Designing a minibinder for the strand edge of a cupin domain

An exposed β-strand edge poses two chemical problems at once: its backbone offers hydrogen bonds that demand precise alignment, while the nonpolar side chains beside it need a cover of matching shape. The target here, the C-terminal cupin domain of a bacterial protein annotated as a quercetin 2,3-dioxygenase, presented such a site.

Target sequence: MRLLGSRDGRDGSISIHQDVNLYTAVLQEGETVSHALADKRVAWLQVVRGAVHLNDQMLTAGDGAAIAQESQITLQGASNDSEVLLFNMAA

Starting minibinder: NNGERIKIYSKKEQRKLIKEYKKKAKTPEEMEEIIKKLPPLMRAAAMRNQFAIFMGILEAILEEADN

Structure prediction before any mutation:
Amino acid sequence: MRLLGSRDGRDGSISIHQDVNLYTAVLQEGETVSHALADKRVAWLQVVRGAVHLNDQMLTAGDGAAIAQESQITLQGASNDSEVLLFNMAA
Amino acid sequence: NNGERIKIYSKKEQRKLIKEYKKKAKTPEEMEEIIKKLPPLMRAAAMRNQFAIFMGILEAILEEADN
């Protein structure tokens, strides 16, 4: 996943003045991506367009998911050009 | 025991949360009342002062989906 925003604006990301790292991905159908979720972090997944599988559940455009106590988040595109945002936040 | 690790929110459920935030959170004290009613995962994030940014970004995404 690509870093879009962070507290310190690192790696060319936009500076967010909170403890939030914002990531994006665009997935083709069947394409997978994994994101490590460190201890004491929580995540929110937002589907912007298309559809993805989060584990065994399908989310479509507009759906979101709150995620905690997972060491890794794995997404698979359920349609071409599926776009998501992932908020990685302090717990 | 993975039942509480992931919770999915539909577009409609997210809008309900945003509407409650906009209706009630005009002051820091009102913000705390909304935080008490959030699902546990969102409550943890809100207690670290991330809720306003998160809700603002989420609202913008949902508004674009309507247009």

In the 67-residue starting design, binder Arg5, Lys7 and Tyr9 formed backbone hydrogen bonds with target Ala68, Ala66 and Gly64, respectively. The binder's helices covered a neighboring surface that included target Trp44, Gln46, Phe87 and Met89. All structures and outcomes described here came from computation, and none was measured experimentally. Each trial added mutations to the best design so far, called the baseline.

Trial 1. R5F, I8T and I61H were made together. Binder Arg5 had rested against target Gln69 and Glu70, Ile8 against target Gln57, Leu59 and Ala65, and Ile61 against target Gln46 and Leu85. Predicted binding was about the same, and the baseline stayed. Phe5 kept the arginine's contacts, Thr8 touched target Leu59 and hydrogen-bonded to Gln57, and His61 met target Val48. These positions seemed to allow some variety, although opposing effects could have canceled.

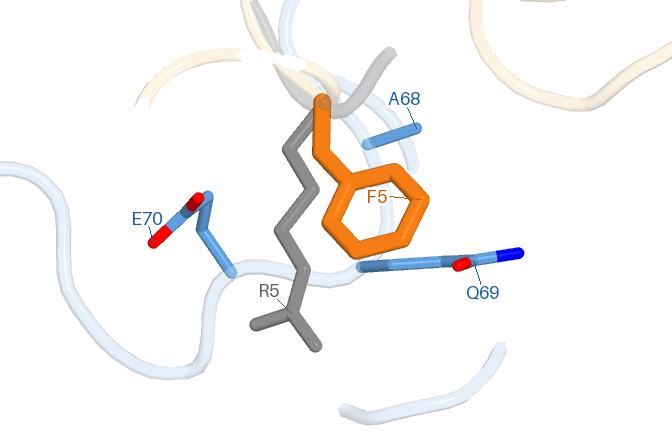
R5F beside target Ala68, Gln69 and Glu70, with the old side chain in gray, the new one in orange and target residues in blue. Dashes in these pictures mark polar contacts in a single prediction; the text follows the consensus of the predictions, so the two can differ.

Trial 2. K24N and N49K changed binder Lys24, which had no lasting contact with the target, and Asn49, which only grazed target Gln18. The pair was computed to be favorable and entered the baseline. Asn24 stayed clear of the target and Lys49 remained marginal, while binder Met42 gained contact with target Ala66. The contacts at the mutated positions did not explain the gain.

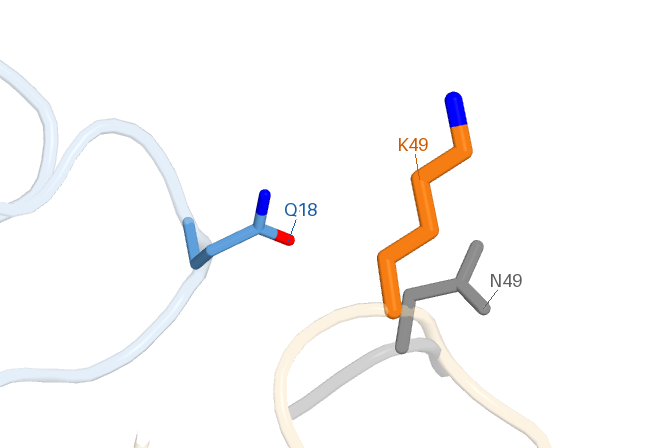
N49K near target Gln18.

Trial 3. I6Y was paired with Q14S. Binder Ile6 had nestled among target Leu54, Ile67 and Glu70, while Gln14 had lain on target Trp44 and hydrogen-bonded to Gln46 and the Gly62 backbone. The variant scored far below the baseline and was dropped. It could not be placed reliably on the target. Tyrosine may have been too bulky, or serine too short to reach the glutamine's partners.

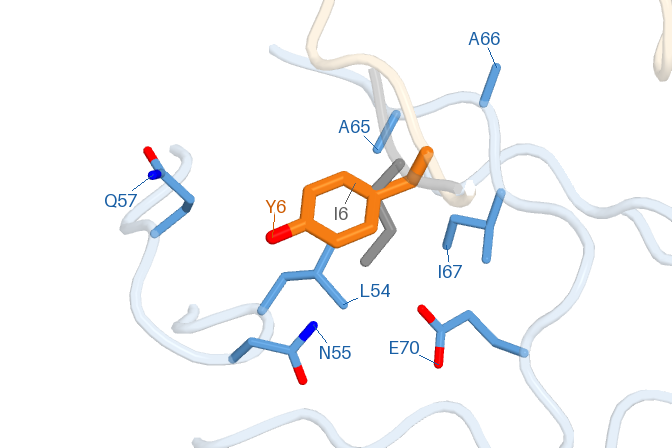
I6Y among target residues including Leu54, Ile67 and Glu70.

Trial 4. Y9L and F54I replaced two aromatic binder residues. Both had touched target Trp44, and Phe54 had also reached target Phe87 and Met89. Predicted binding was weaker, so neither was kept. Leu9 preserved the contact with target Trp44 and the backbone bond to Gly64, but Ile54 reached only target Met89, and binder Gln50 lost a hydrogen bond to the target Ala90 backbone. Smaller side chains probably covered this aromatic surface less well.

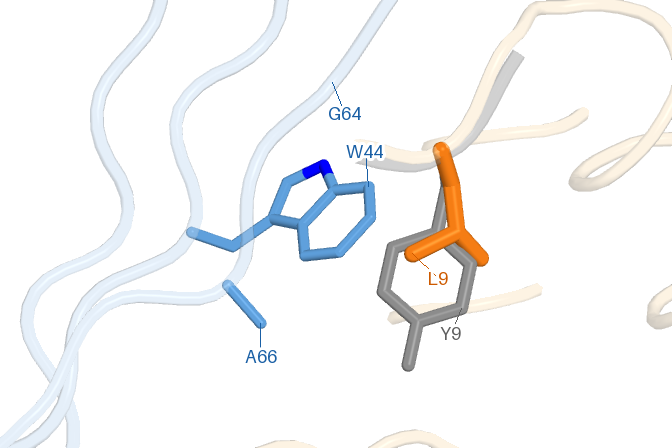
Y9L with target Trp44, Gly64 and Ala66.

Trial 5. I6M, E29K and M55A came next. Of the original residues, only binder Ile6 had steady partners, target Leu54, Ile67 and Glu70. The result was a far better predicted binder and became the baseline. Met6 retained target Leu54 and Ile67. Binder Tyr9, Pro39 and Pro40 gained contacts with target Ala66, Trp44 and Val42, respectively, while some others lapsed. Flexible methionine may have let the binder settle differently, but its effect could not be separated from those of its companions.

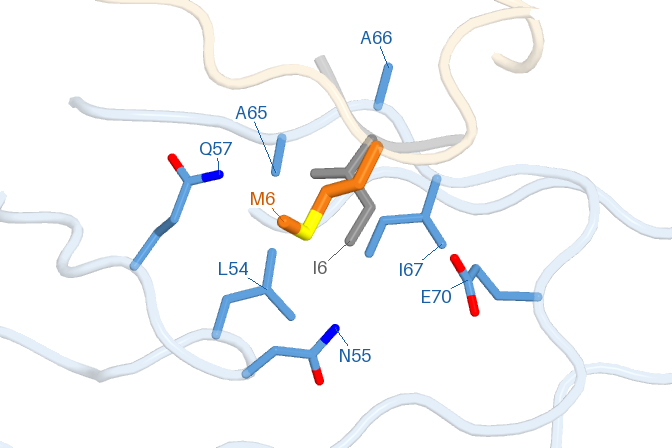
I6M with target Leu54, Ile67, Glu70 and their neighbors.

Trial 6. I8M and A65P altered binder Ile8, which had lain against target Gln57 and Leu59, and binder Ala65, which had touched target Ala61. The combination was computed to be strongly unfavorable and was discarded. No trustworthy bound arrangement emerged. Proline may have disturbed the end of the last helix, or the strand may have preferred a β-branched residue at position 8, such as isoleucine or the threonine tolerated earlier.

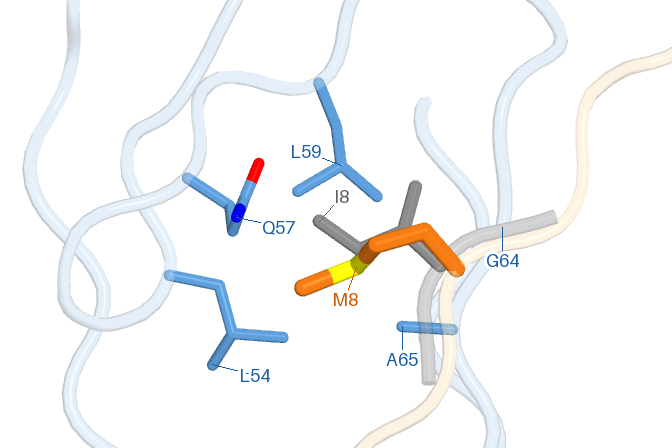
I8M near target Leu54, Gln57, Leu59 and Ala65.

Trial 7. R5E, M6L and P40K were combined. Binder Arg5 had bonded to the target Ala68 backbone and touched Gln69 and Glu70, Met6 had met target Leu54 and Ile67, and Pro40 had met target Val42 and Ala68. Predicted binding was much weaker, and the baseline stood. The binder's placement was too uncertain for contacts to be read. Repulsion between binder Glu5 and target Glu70 was one possible cause, alongside altered packing at the other two sites.

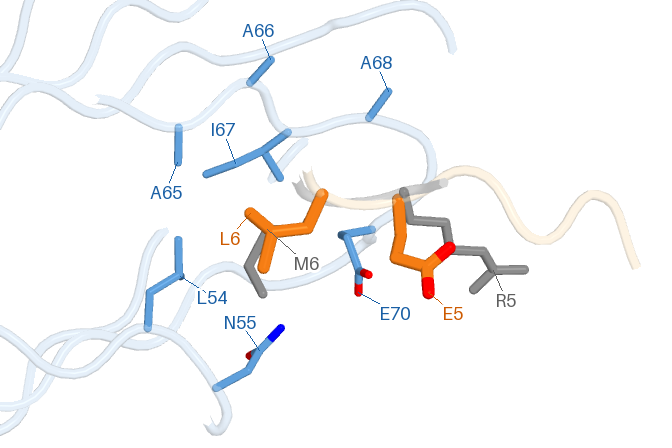
M6L and R5E with target Leu54, Ile67, Ala68 and Glu70.

Trial 8. K7Q came with M31R. Binder Lys7 had engaged target Ala66 through its backbone alone, and Met31 had no persistent target contact. This variant scored above the baseline and replaced it. Gln7 kept the backbone bond, Arg31 stayed off the interface, and binder Arg5 gained a salt bridge with target Glu70. The benefit was probably indirect and could not be assigned to either mutation.

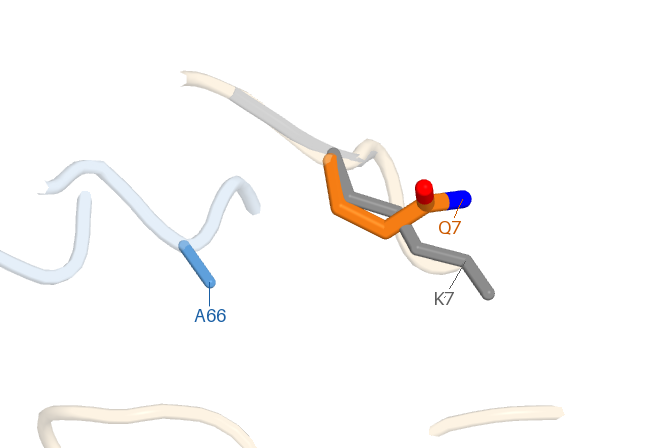
K7Q alongside target Ala66.

Trial 9. I8G removed the binder side chain that had touched target Gln57 and Leu59, and Q14R replaced the one linking target Trp44, Gln46 and Gly62. Together they were expected to hurt binding severely and were not retained. The complex could not be modeled with confidence. Glycine could have loosened the strand, while arginine, longer and charged, may not have fitted where glutamine did.

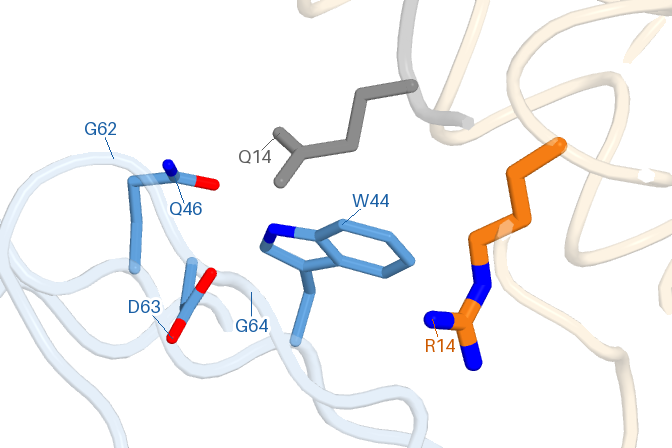
Q14R, overlaid on the earlier design's pose, with target Trp44, Gln46 and Gly62.

Trial 10. Q7W and I57M changed binder Gln7, the backbone partner of target Ala66, and Ile57, which had leaned on target Phe87. The variant was a much poorer predicted binder and was set aside. Trp7 kept the backbone bond and added packing against target Ala66, and Met57 still reached target Phe87. However, binder Pro39 and Pro40 lost their contacts with target Trp44, Val42 and Ala68, which may have outweighed the gains elsewhere.

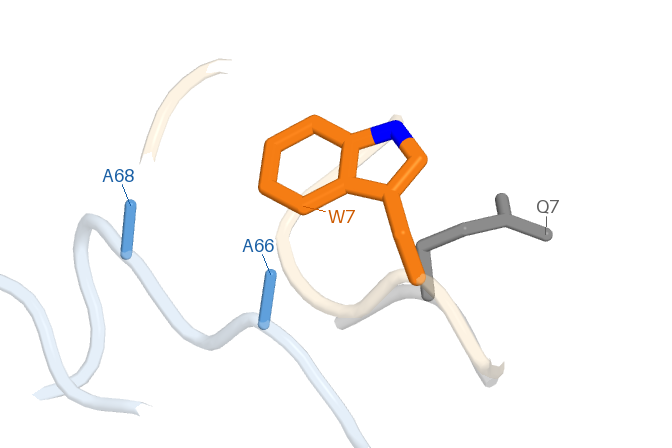
Q7W beside target Ala66 and Ala68.

Trial 11. Q7L was tried with K11Y. Binder Gln7 had paired with the target Ala66 backbone, and Lys11 had rested on target Gly62. Predicted binding fell sharply, leaving the baseline in place. With no dependable model of the complex, the cause remained open, though a rigid tyrosine ring may have been hard to accommodate against the target backbone.

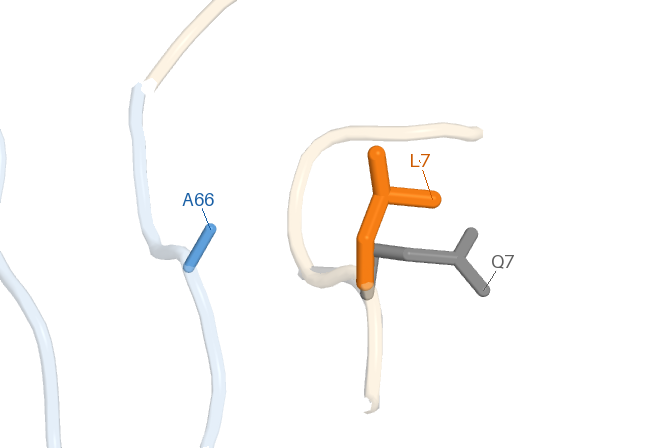
Q7L next to target Ala66.

Trial 12. K11E and L62V changed binder Lys11 and Leu62, both of which had touched target Gly62. The pair scored far below the baseline and was rejected. The binder's position on the target was unresolved. Glutamate may have been repelled by nearby target Asp63, and valine is both shorter than leucine and less suited to a helix.

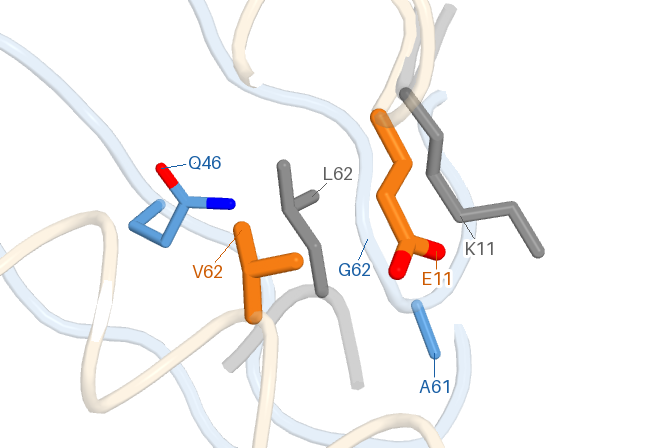
K11E and L62V around target Gln46, Ala61 and Gly62.

Trial 13. Y9M and S10K altered adjacent binder residues. Tyr9 had lain against target Trp44 and bonded to the Gly64 backbone, whereas Ser10 had only brushed target Asp63. The change was computed to be highly unfavorable and was not carried forward. Met9 kept both interactions, and Lys10 even formed a salt bridge with target Asp63, but binder Pro40 and Leu41 came away from target Val42. As in trial 4, losing the aromatic ring may have mattered.

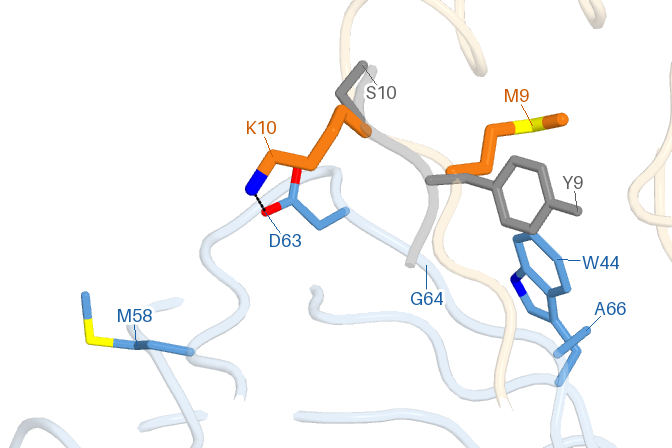
Y9M and S10K with target Trp44, Asp63 and Gly64.

Trial 14. Q14M accompanied L58F. Binder Gln14 had touched target Trp44 and hydrogen-bonded to Gln46 and Gly62, while Leu58 had covered target Trp44 and Gln46. Predicted binding was far weaker, and both mutations were dropped. Met14 kept the packing without the hydrogen bonds, Phe58 exchanged target Gln46 for Phe87, and binder Pro39 and Pro40 lost their contacts. Depriving the target's polar groups of a partner was a plausible cost.

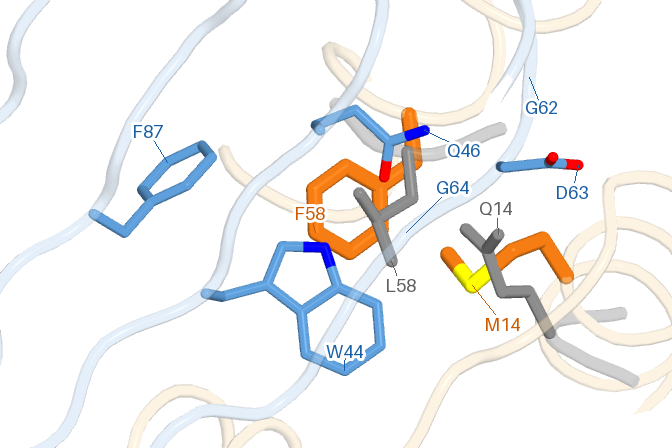
Q14M and L58F near target Trp44, Gln46, Gly62 and Phe87.

Trial 15. N2Y and I61Q replaced binder Asn2, which had no regular partner on the target, and Ile61, which had touched target Gln46 and Val48. The variant scored about level with the baseline, which was retained. Tyr2 remained free, and Gln61 kept the isoleucine's contacts despite being polar. The salt bridge from binder Arg5 to target Glu70 disappeared, suggesting that it was not essential.

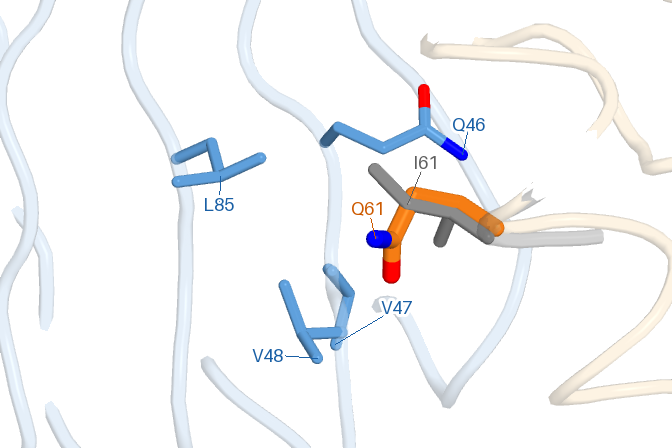
I61Q with target Gln46, Val47, Val48 and Leu85.

Trial 16. I34L, A45P and A65E were introduced together. Binder Ile34 had no stable target contact, Ala45 had sat against target Met89, and binder Ala65 against target Ala61. The set was expected to hurt binding greatly and was discarded. Leu34 stayed off the interface, Pro45 shifted to target Ala91, and Glu65 only skimmed target Val48, Arg49 and Ala61. Binder Pro39 and Pro40 lost contact with target Trp44 and Val42, perhaps because the new proline distorted the third helix.

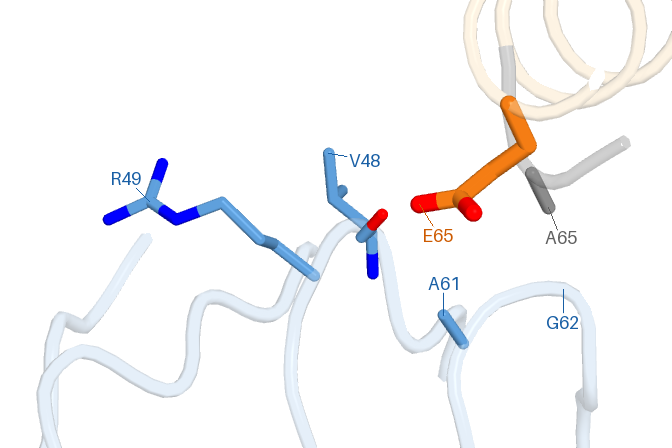
A65E near target Val48, Arg49, Ala61 and Gly62.

Trial 17. P40E and Q50K changed binder Pro40, which had contacted target Val42 and Ala68, and Gln50, which had contacted target Gln18. Predicted binding was essentially unchanged, and the baseline was kept. Both new residues preserved those contacts, although binder Ala45 lost touch with target Met89. Position 40 therefore appeared not to require proline.

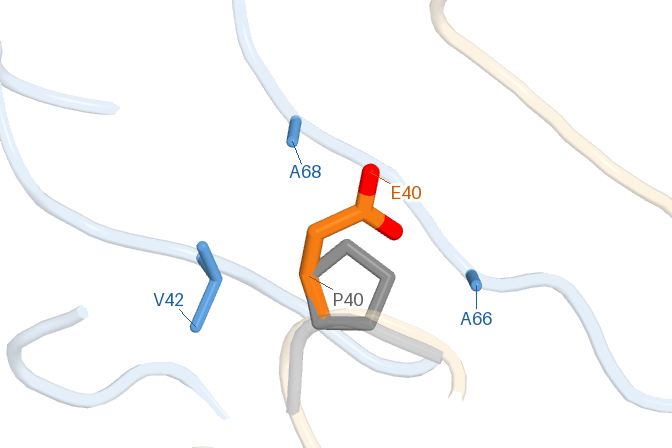
P40E beside target Val42, Ala66 and Ala68.

The best design was the baseline established in trial 8, a far better predicted binder than the starting design, with a confidently modeled interface. It carried I6M, K7Q, K24N, E29K, M31R, N49K and M55A.

Final sequence: NNGERMQIYSKKEQRKLIKEYKKNAKTPKEREEIIKKLPPLMRAAAMRKQFAIFAGILEAILEEADN

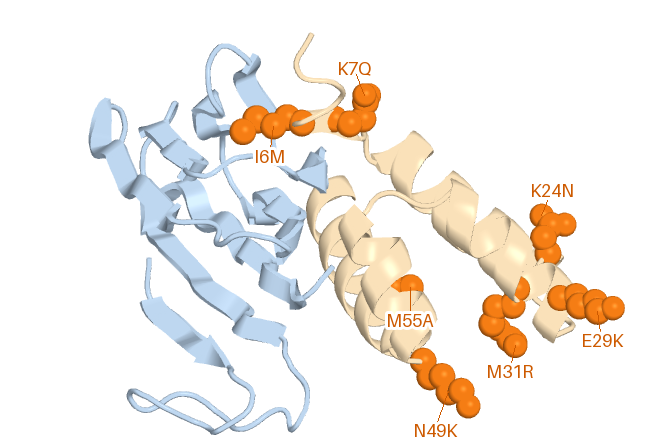
The final complex, with the target in pale blue, the binder in pale orange and side chains that differ from the start as orange spheres.

Overall, the predictions favored a binder whose backbone at positions 5, 7 and 9 paired with target Ala68, Ala66 and Gly64. Along that stretch, they favored methionine at 6 against target Leu54 and Ile67, a polar residue such as glutamine at 7, a β-branched residue at 8 and an aromatic ring at 9. In the helices, they favored glutamine at 14 to hydrogen-bond with target Gln46 and Gly62, and a nonpolar cover from binder Leu41, Phe54, Ile57 and Leu58 over the patch formed by target Trp44, Phe87 and Met89. Several much poorer variants lost contacts made by binder positions 39 and 40, so these seemed worth preserving. Positions 5, 40, 50 and 61 tolerated some substitution.

Because mutations always came in groups, these individual preferences remained inferences. With that caution, the predictions argued against new prolines in the contacting helices, large nonpolar residues at 7, glycine at 8, glutamate at 5 or 11 near the target's acidic residues, and giving up binder Gln14 or the aromatic rings facing target Trp44.